Mutating a nanobody against an anti-sigma factor antagonist

The target was an anti-sigma factor antagonist from an Armatimonadota bacterium, possibly a single domain of the full protein. Its binding site spanned several helices and neighboring loops, with both hydrophobic and charged side chains.

Target sequence: MNLRVEVDRDMPSPEMVIVRVEGEVDVYTSPRLKQEIVEQLNDGKTRIIVDLNSVEYLDSTALGVLIGGLKRARERGGDLQLICNNARILRIFEITGLTRIFQIHRSREEALAAPR

Starting nanobody: EVQLVESGGGVVQPGGSLRLSCAASGSSRRFDFMAWYRQAPGKQRELVALIVGSRTIYSADSVKGRFTISRVNAKDTVYLQMNSLRPEDTALYYCYMFENTRKSLVDYWGQGTLVTVSS

This is the structural model for those sequences.
């Protein structure tokens, strides 16, 4: 299945964006996600929220894209946060210890309500 | 069935170094997620370092700059180089490998190798 990436700019503040990801993120599809994250940072977004709730598979290349995006966002004084309520995908972040590095919200509503 | 075999633990003085190693046996599988965890007496198990593919993804703040995770690309073998060891690094160190494919989501733990840092 192909990857679909949607950008939602209807946010409470102009520096925020939600990037919704659907399908599988692997070595073949992760460049599309990387490109979108870089484009949002170049467009002045400093709080990027990547919504993984419709992601069915996420491999090591995909993790590298997310970590790289986080580093790029933080270099600009911002952050990259996640939305994920999928137990399988969350397990990957738990075993890798990335739950300590990423702020992970369970829903879009939770992410928009958070102070940062 | 895959078994993870750790080695390299022991007793060392503060400021010393140890190199832990871990190999997956009983399988020809290739692991992309490899990590070291540790558990000190009376504490919860914590992630120390993680390597994914050939890249170090994470190192705990308490060990940053002192511990380095690495692997041999052609083998399911992971290392933890521990330098400038401190008494608070005393713990049972566990090797962890995780297979994440479309067909398989399975993790493996080693038995642990004890590191004691004391004068």
């Amino acid at each position: 299945m192909n990857l679909r990436v949607e950008v939602d700019r209807d946010m409470p503040s102009p520096e925020m964006v939600i990037v919704r990801v659907e399908g599988e993120v692997d070595v073949y599809t992760s460049p599309r996600l990387k490109q979108e994250i870089v484009e949002q940072l170049n467009d002045g977004k400093t709080r990027i929220i990547v919504d993984l709730n419709s992601v069915e598979y996420l491999d090591s290349t995909a993790l590298g894209v997310l970590i790289g995006g986080l580093k790029r966002a933080r270099e600009r004084g911002g952050d990259l946060q996640l939305i994920c309520n999928n137990a399988r995908i969350l397990r990957i972040f738990e075993i890798t210890g990335l739950t300590r590095i990423f702020q992970i919200h369970r829903s879009r509503e939770e992410a928009l309500a958070a102070p940062r | 069935e895959v078994q993870l075999v750790e080695s390299g633990g022991g007793v060392v003085q503060p400021g010393g170094s140890l190199r832990l190693s871990c190999a997956a046996s009983g399988s020809s599988r290739r692991f992309d997620f490899m990590a070291w965890y540790r558990q000190a007496p009376g504490k919860q198990r914590e992630l120390v370092a993680l390597i994914v593919g050939s890249r170090t993804i994470y190192s705990a703040d308490s060990v940053k700059g002192r511990f380095t995770i690495s692997r041999v690309n052609a083998k399911d073998t992971v290392y933890l180089q521990m330098n400038s060891l401190r008494p608070e690094d005393t713990a049972l160190y566990y090797c962890y490998m995780f297979e994440n494919t479309r067909k398989s989501l399975v993790d493996y733990w080693g038995q642990g190798t004890l590191v004691t840092v004391s004068s």

All structures and binding outcomes here were computed, and none was measured. Each design was made from and compared with the best so far, called the parent. Numbering is sequential along each chain rather than by an antibody scheme, and residues belong to the nanobody unless identified as the target's.

1. With tyrosine in place of Leu50 in CDR2 and threonine in place of Asp107 in CDR3, the design ranked worse. Neither original residue had touched the target steadily, and the mutant could not be placed with confidence, so the contacts did not explain the loss.

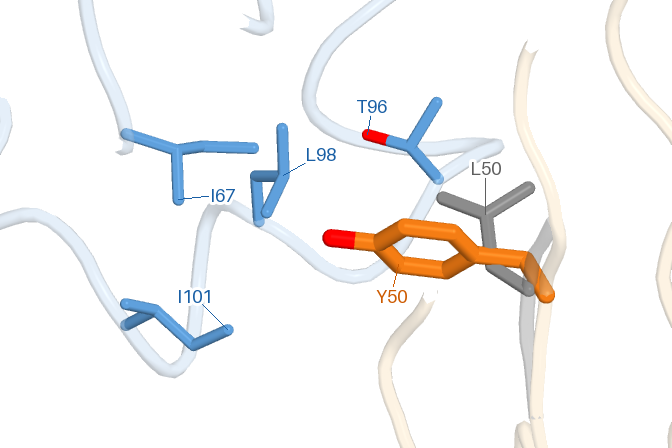
Tyrosine in place of Leu50, overlaid on the parent's pose near target Ile67, Thr96, Leu98 and Ile101, with the old side chain gray, the new one orange and target residues blue. Each close-up shows one of several predicted models, with close polar atoms joined by dashes; only those that persist from model to model count as bonds in the text.

2. Glutamine in place of Val52 in CDR2, with glutamate in place of Arg102 in CDR3, was predicted to impair binding. Val52 had rested on target Ser60, while Arg102 had formed salt bridges with target Glu24 and Asp26 and lain against target Tyr57. No reliable pose emerged. Glutamate would probably be repelled by those acids, although either mutation could have been responsible.

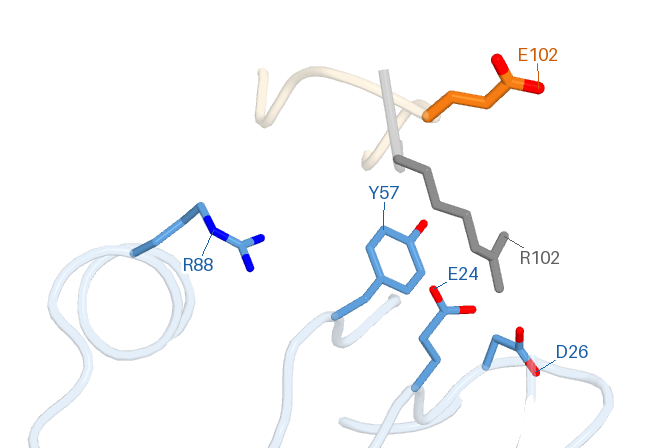
Glutamate in place of Arg102, with target Glu24, Asp26, Tyr57 and Arg88.

3. Glycine in place of Leu105 in CDR3 reduced predicted binding. The leucine had only grazed target Arg88, yet the pose became uncertain without it. Glycine may have made the loop too flexible.

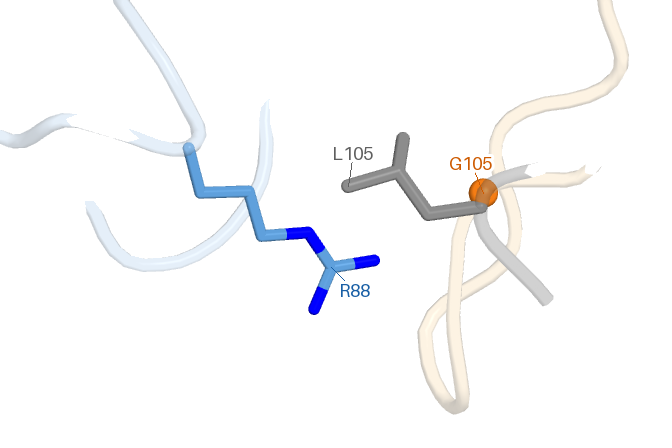
Glycine in place of Leu105, overlaid on the parent's pose beside target Arg88.

4. Valine in place of Phe33 in CDR1 and tryptophan in place of Tyr96 in CDR3 left predicted binding about unchanged. Phe33 had covered target Ser60, Leu63 and Thr96, whereas the smaller valine reached only the serine. Tryptophan kept the tyrosine's contact with target Ile95 and added target Thr96, so gain and loss may have canceled. The parent was retained.

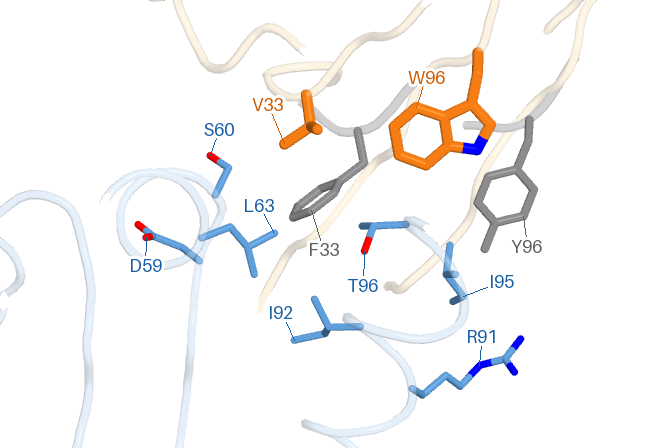
Valine in place of Phe33 and tryptophan in place of Tyr96, with target Ser60, Leu63, Ile95 and Thr96.

5. Computed binding went down with threonine in place of Arg102 and tryptophan in place of Leu105. The model found no convincing pose. Threonine could not supply the arginine's salt bridges, a plausible cause, though the bulkier residue at 105 may also have interfered.

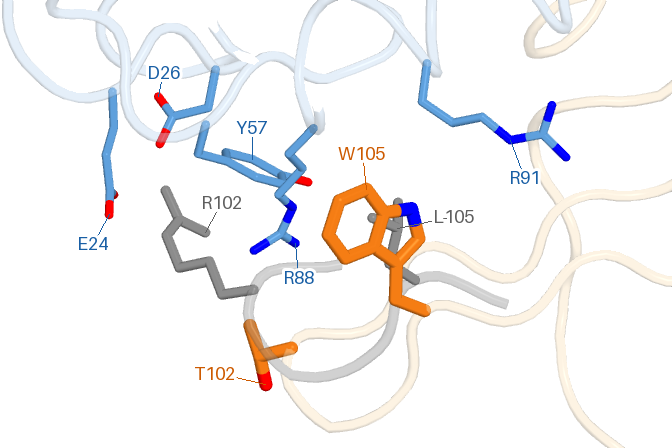
Threonine in place of Arg102 and tryptophan in place of Leu105, overlaid on the parent's pose near target Glu24, Asp26 and Arg88.

6. Histidine in place of Val52 ranked worse. The compact valine had sat against target Ser60, and the mutant had no dependable placement. A larger, more polar side chain perhaps fitted poorly so close to the helix, which could also apply to the glutamine of design 2.

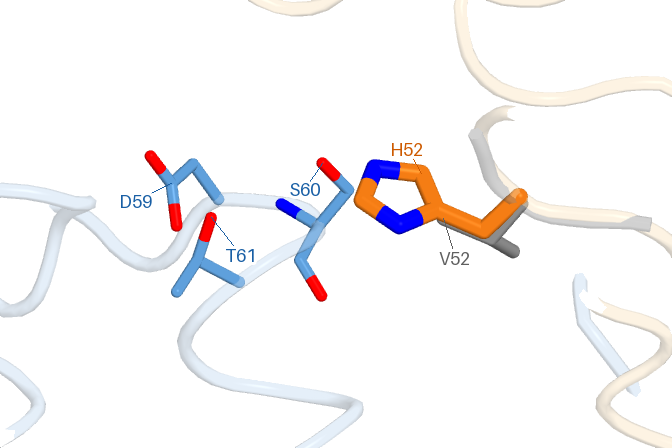
Histidine in place of Val52, overlaid on the parent's pose near target Asp59, Ser60 and Thr61.

7. Predicted binding was reduced by glutamate in place of Arg102 together with alanine in place of Leu105. The pose was again uncertain. Reversing the charge that had faced target Glu24 and Asp26 was a likely cause, but shortening residue 105 could have contributed.

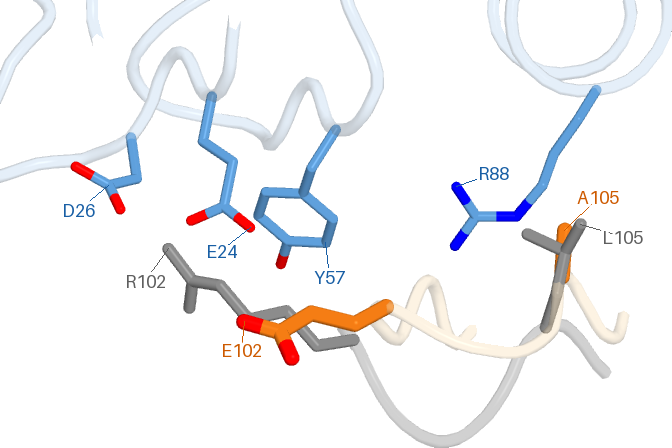
Glutamate in place of Arg102 and alanine in place of Leu105, with target Glu24, Asp26, Tyr57 and Arg88.

8. Arginine in place of Phe98 in CDR3 was predicted to impair binding. The ring had lain on target Ile92 and Ile95, and no trustworthy pose was found for the mutant. These hydrophobic side chains presumably offered a charged group nothing to make up for lost water.

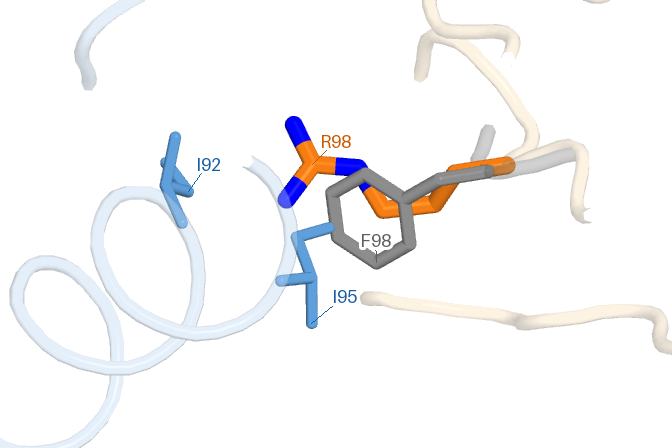
Arginine in place of Phe98, overlaid on the parent's pose near target Ile92 and Ile95.

9. A design with tyrosine in place of Asn100 and glutamate in place of Thr101, both in CDR3, ranked worse. Asn100 had hydrogen-bonded through its backbone to target Tyr57, bonded to the backbone of target Leu58 and touched target Ile92. Thr101 had made a backbone hydrogen bond with target Arg88. The new pose was unreliable, and either larger side chain might have displaced this closely fitted stretch.

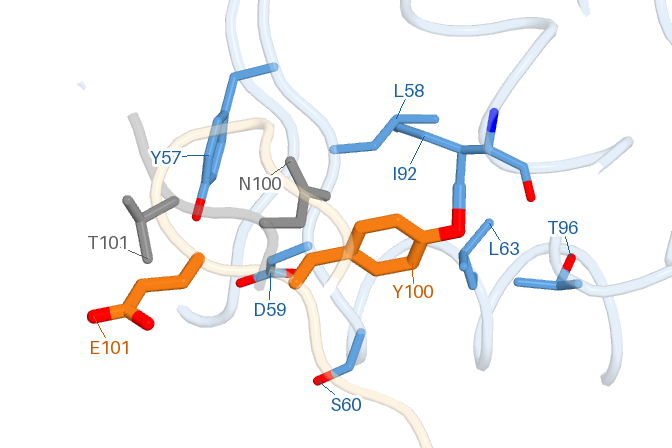
Tyrosine in place of Asn100 and glutamate in place of Thr101, with target Tyr57, Leu58, Asp59 and Ile92.

10. With tryptophan in place of Arg102 as the only mutation, computed binding went down. No confident placement resulted. Tryptophan could in principle pack against target Tyr57 but could not pair with target Glu24 and Asp26. Along with the glutamate and threonine designs, this suggested that the positive charge mattered.

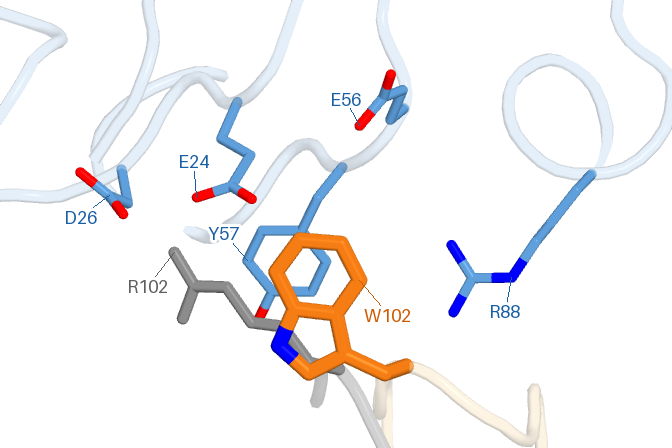
Tryptophan in place of Arg102, with target Glu24, Asp26 and Tyr57.

11. Isoleucine in place of Phe98 and valine in place of Thr101 reduced predicted binding. The pose was too uncertain to show what became of the packing on target Ile92 and Ile95 or the bond to target Arg88. Isoleucine preserved hydrophobicity, so shape may have mattered, but the valine's effect could not be separated.

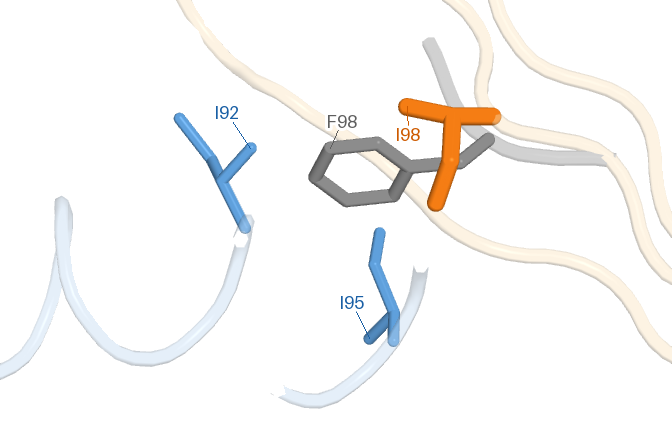
Isoleucine in place of Phe98, overlaid on the parent's pose near target Ile92 and Ile95.

12. With tyrosine in place of Phe33 and leucine in place of Phe98, the design ranked far better. Tyr33 kept target Leu63 and Thr96 but lost target Ser60. Leu98 only brushed target Ile95 and Thr96, where the phenylalanine had packed on target Ile92 and Ile95. Elsewhere, Arg102 gained a backbone hydrogen bond to target Arg88. The local contacts hardly explained so large a gain; the pair may have let the nanobody settle differently. This design became the parent.

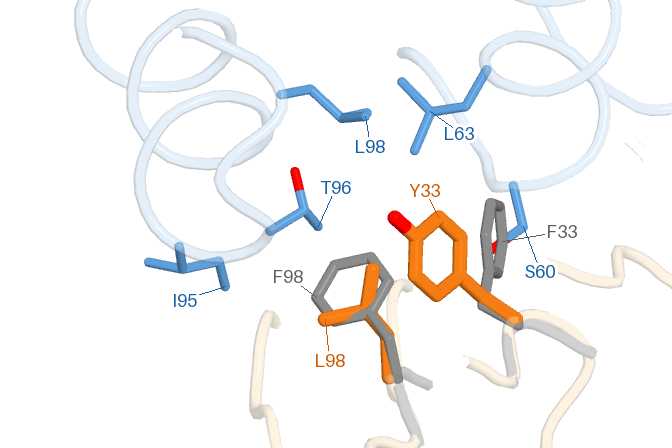
Tyrosine in place of Phe33 and leucine in place of Phe98, with the old binder overlaid on the new pose near target Ser60, Leu63, Ile95 and Thr96.

13. Glutamate in place of Ser54 and threonine in place of Ile57, both in CDR2, were predicted to improve binding. Residue 54 made no steady contact in either form. Ile57 had packed on target Gly64 and Ile67, whereas Thr57 made a backbone hydrogen bond with target Lys71. Leu47, Leu50 and Val52 gained contacts with target Ile101, Ile67 and Gly64, respectively, suggesting a closer fit around CDR2. Neither mutation was tested alone, and both were carried forward.

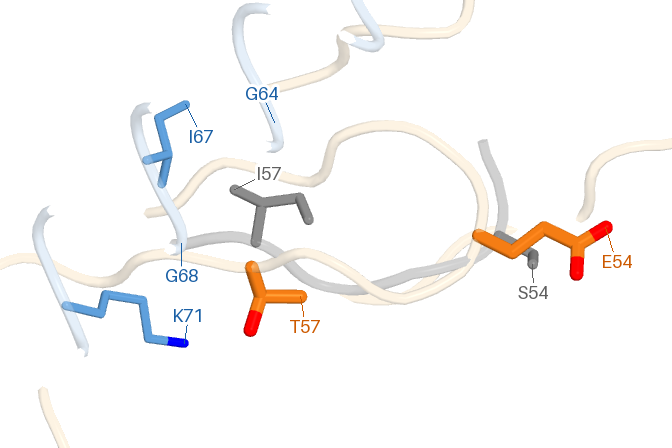
Threonine in place of Ile57 and glutamate in place of Ser54, with target Gly64, Ile67, Gly68 and Lys71.

14. Computed binding went down sharply with histidine in place of Thr57 and arginine in place of Leu98. Thr57 had bonded to target Lys71, Leu98 had packed on target Ile95 and Thr96, and the mutant had no reliable pose. Arginine on this hydrophobic patch was a likely cause, given design 8, though histidine may have added to the loss.

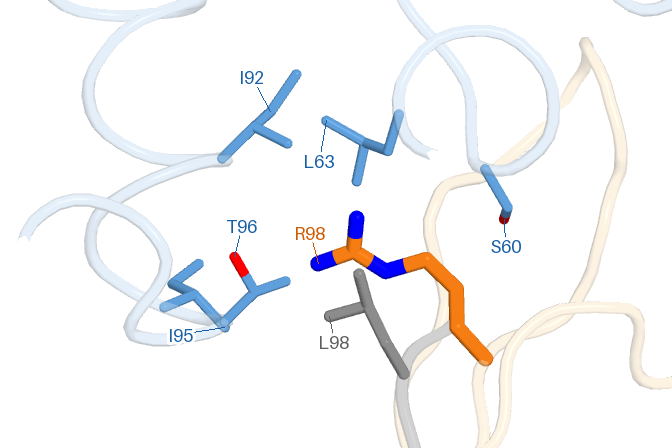
Arginine in place of Leu98, with target Leu63, Ile92, Ile95 and Thr96.

15. Aspartate in place of Ser28 in CDR1 ranked about the same. Neither residue engaged the target steadily, so the added charge probably faced solvent. Leu47 lost its contact with target Ile101 at no evident cost. The mutation was not kept.

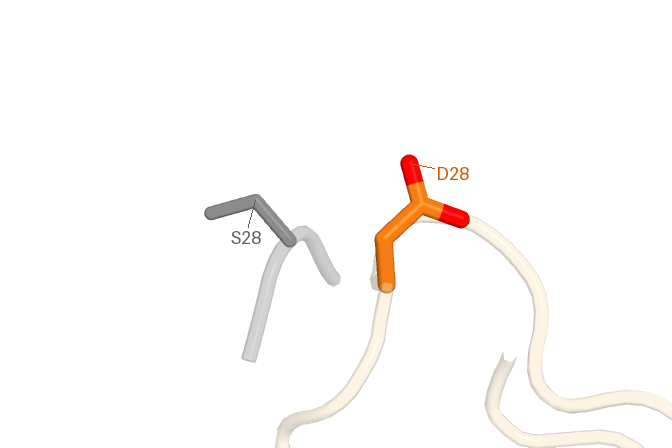
Aspartate in place of Ser28, with the old binder overlaid on the new pose and no target residue close enough to draw.

16. Isoleucine in place of Asn100 improved predicted binding. In this parent, asparagine had bonded to the backbone of target Leu58 and touched target Asp59. Isoleucine gave up that bond, made a backbone hydrogen bond with target Tyr57, and packed on target Tyr57, Asp59 and Ile92. Asp32 also gained packing and a hydrogen bond with target Ser60, and Tyr37 reached target Thr96, while Tyr96 and Leu98 lost contacts with target Ile95. A hydrophobic side chain smaller than design 9's tyrosine seemed to suit this niche. The design became the parent.

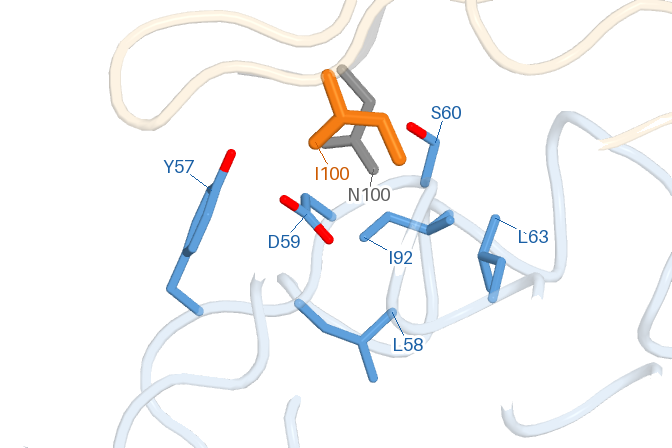
Isoleucine in place of Asn100, with target Tyr57, Leu58, Asp59 and Ile92.

17. The design with arginine in place of Tyr58 in CDR2 ranked far worse. Tyrosine had packed on target Lys71 and Ile101 and hydrogen-bonded to target Arg74. Arginine kept only the isoleucine contact and brought its charge close to target Arg74, probably causing repulsion. The contacts of Asp32 with target Ser60 and of Tyr37 with target Thr96 also vanished, although Tyr96 regained a bond to the backbone of target Ile95.

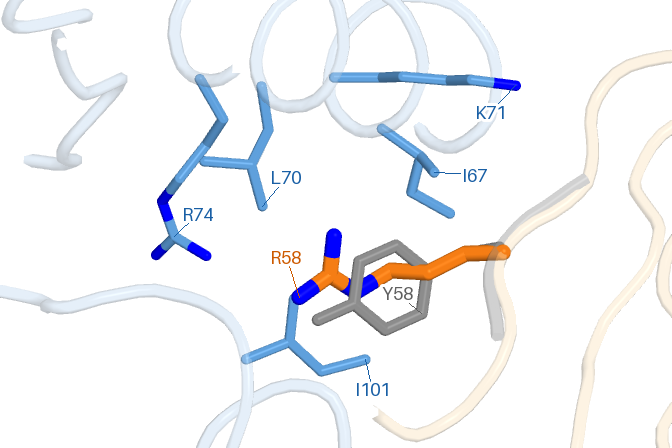
Arginine in place of Tyr58, with target Lys71, Arg74 and Ile101.

18. Predicted binding was essentially unchanged with phenylalanine in place of Tyr58. The hydrogen bond to target Arg74 disappeared, but the ring still packed on target Lys71 and Ile101 and added target Ile67. The ring thus seemed more important than the hydroxyl. The parent was retained.

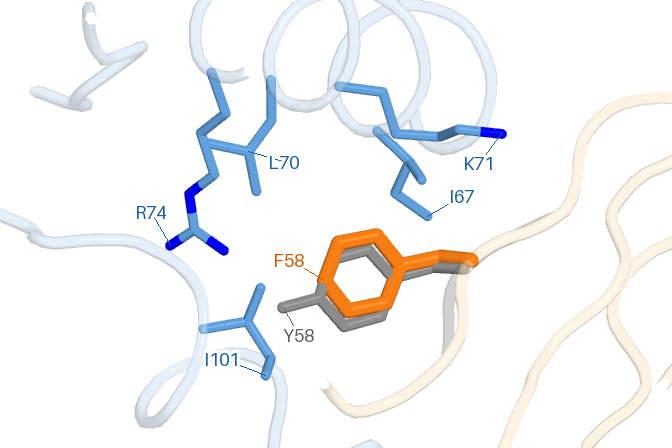
Phenylalanine in place of Tyr58, with target Ile67, Lys71, Arg74 and Ile101.

Design 16 was the overall best, carrying the mutations to Tyr33, Glu54, Thr57, Leu98 and Ile100. It ranked far better than the starting nanobody, and its interface was predicted with confidence.

Final nanobody: EVQLVESGGGVVQPGGSLRLSCAASGSSRRFDYMAWYRQAPGKQRELVALIVGERTTYSADSVKGRFTISRVNAKDTVYLQMNSLRPEDTALYYCYMLEITRKSLVDYWGQGTLVTVSS

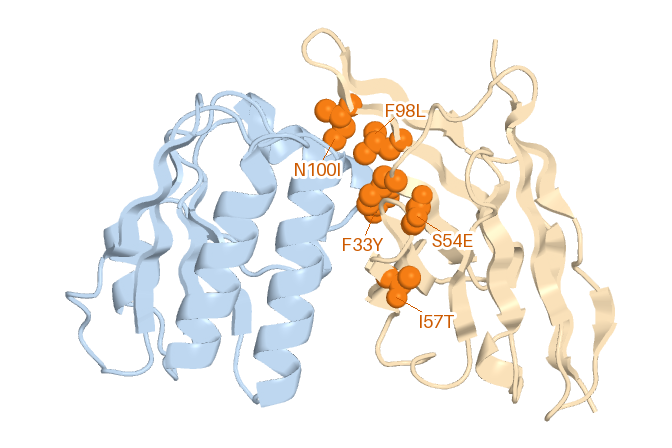
The final complex, with the target pale blue, the nanobody pale orange and side chains that differ from the start shown as orange spheres.

For this target, the predictions favored a CDR3 with arginine at 102, facing target Glu24 and Asp26, and isoleucine at 100, against target Tyr57 and Ile92. They favored keeping Leu105, which finally packed on target Arg91, Ile92 and Ile95. Leucine at 98 did well when paired with tyrosine at 33, whose ring covered target Leu63 and Thr96. In CDR2 they favored compact valine at 52 near target Ser60 and Gly64, threonine at 57 by target Lys71 (tested only with Glu54), and an uncharged aromatic ring at 58 over target Lys71 and Ile101. They argued against removing the positive charge at 102, putting arginine at 58 or 98, enlarging residue 52, or using glycine at 105.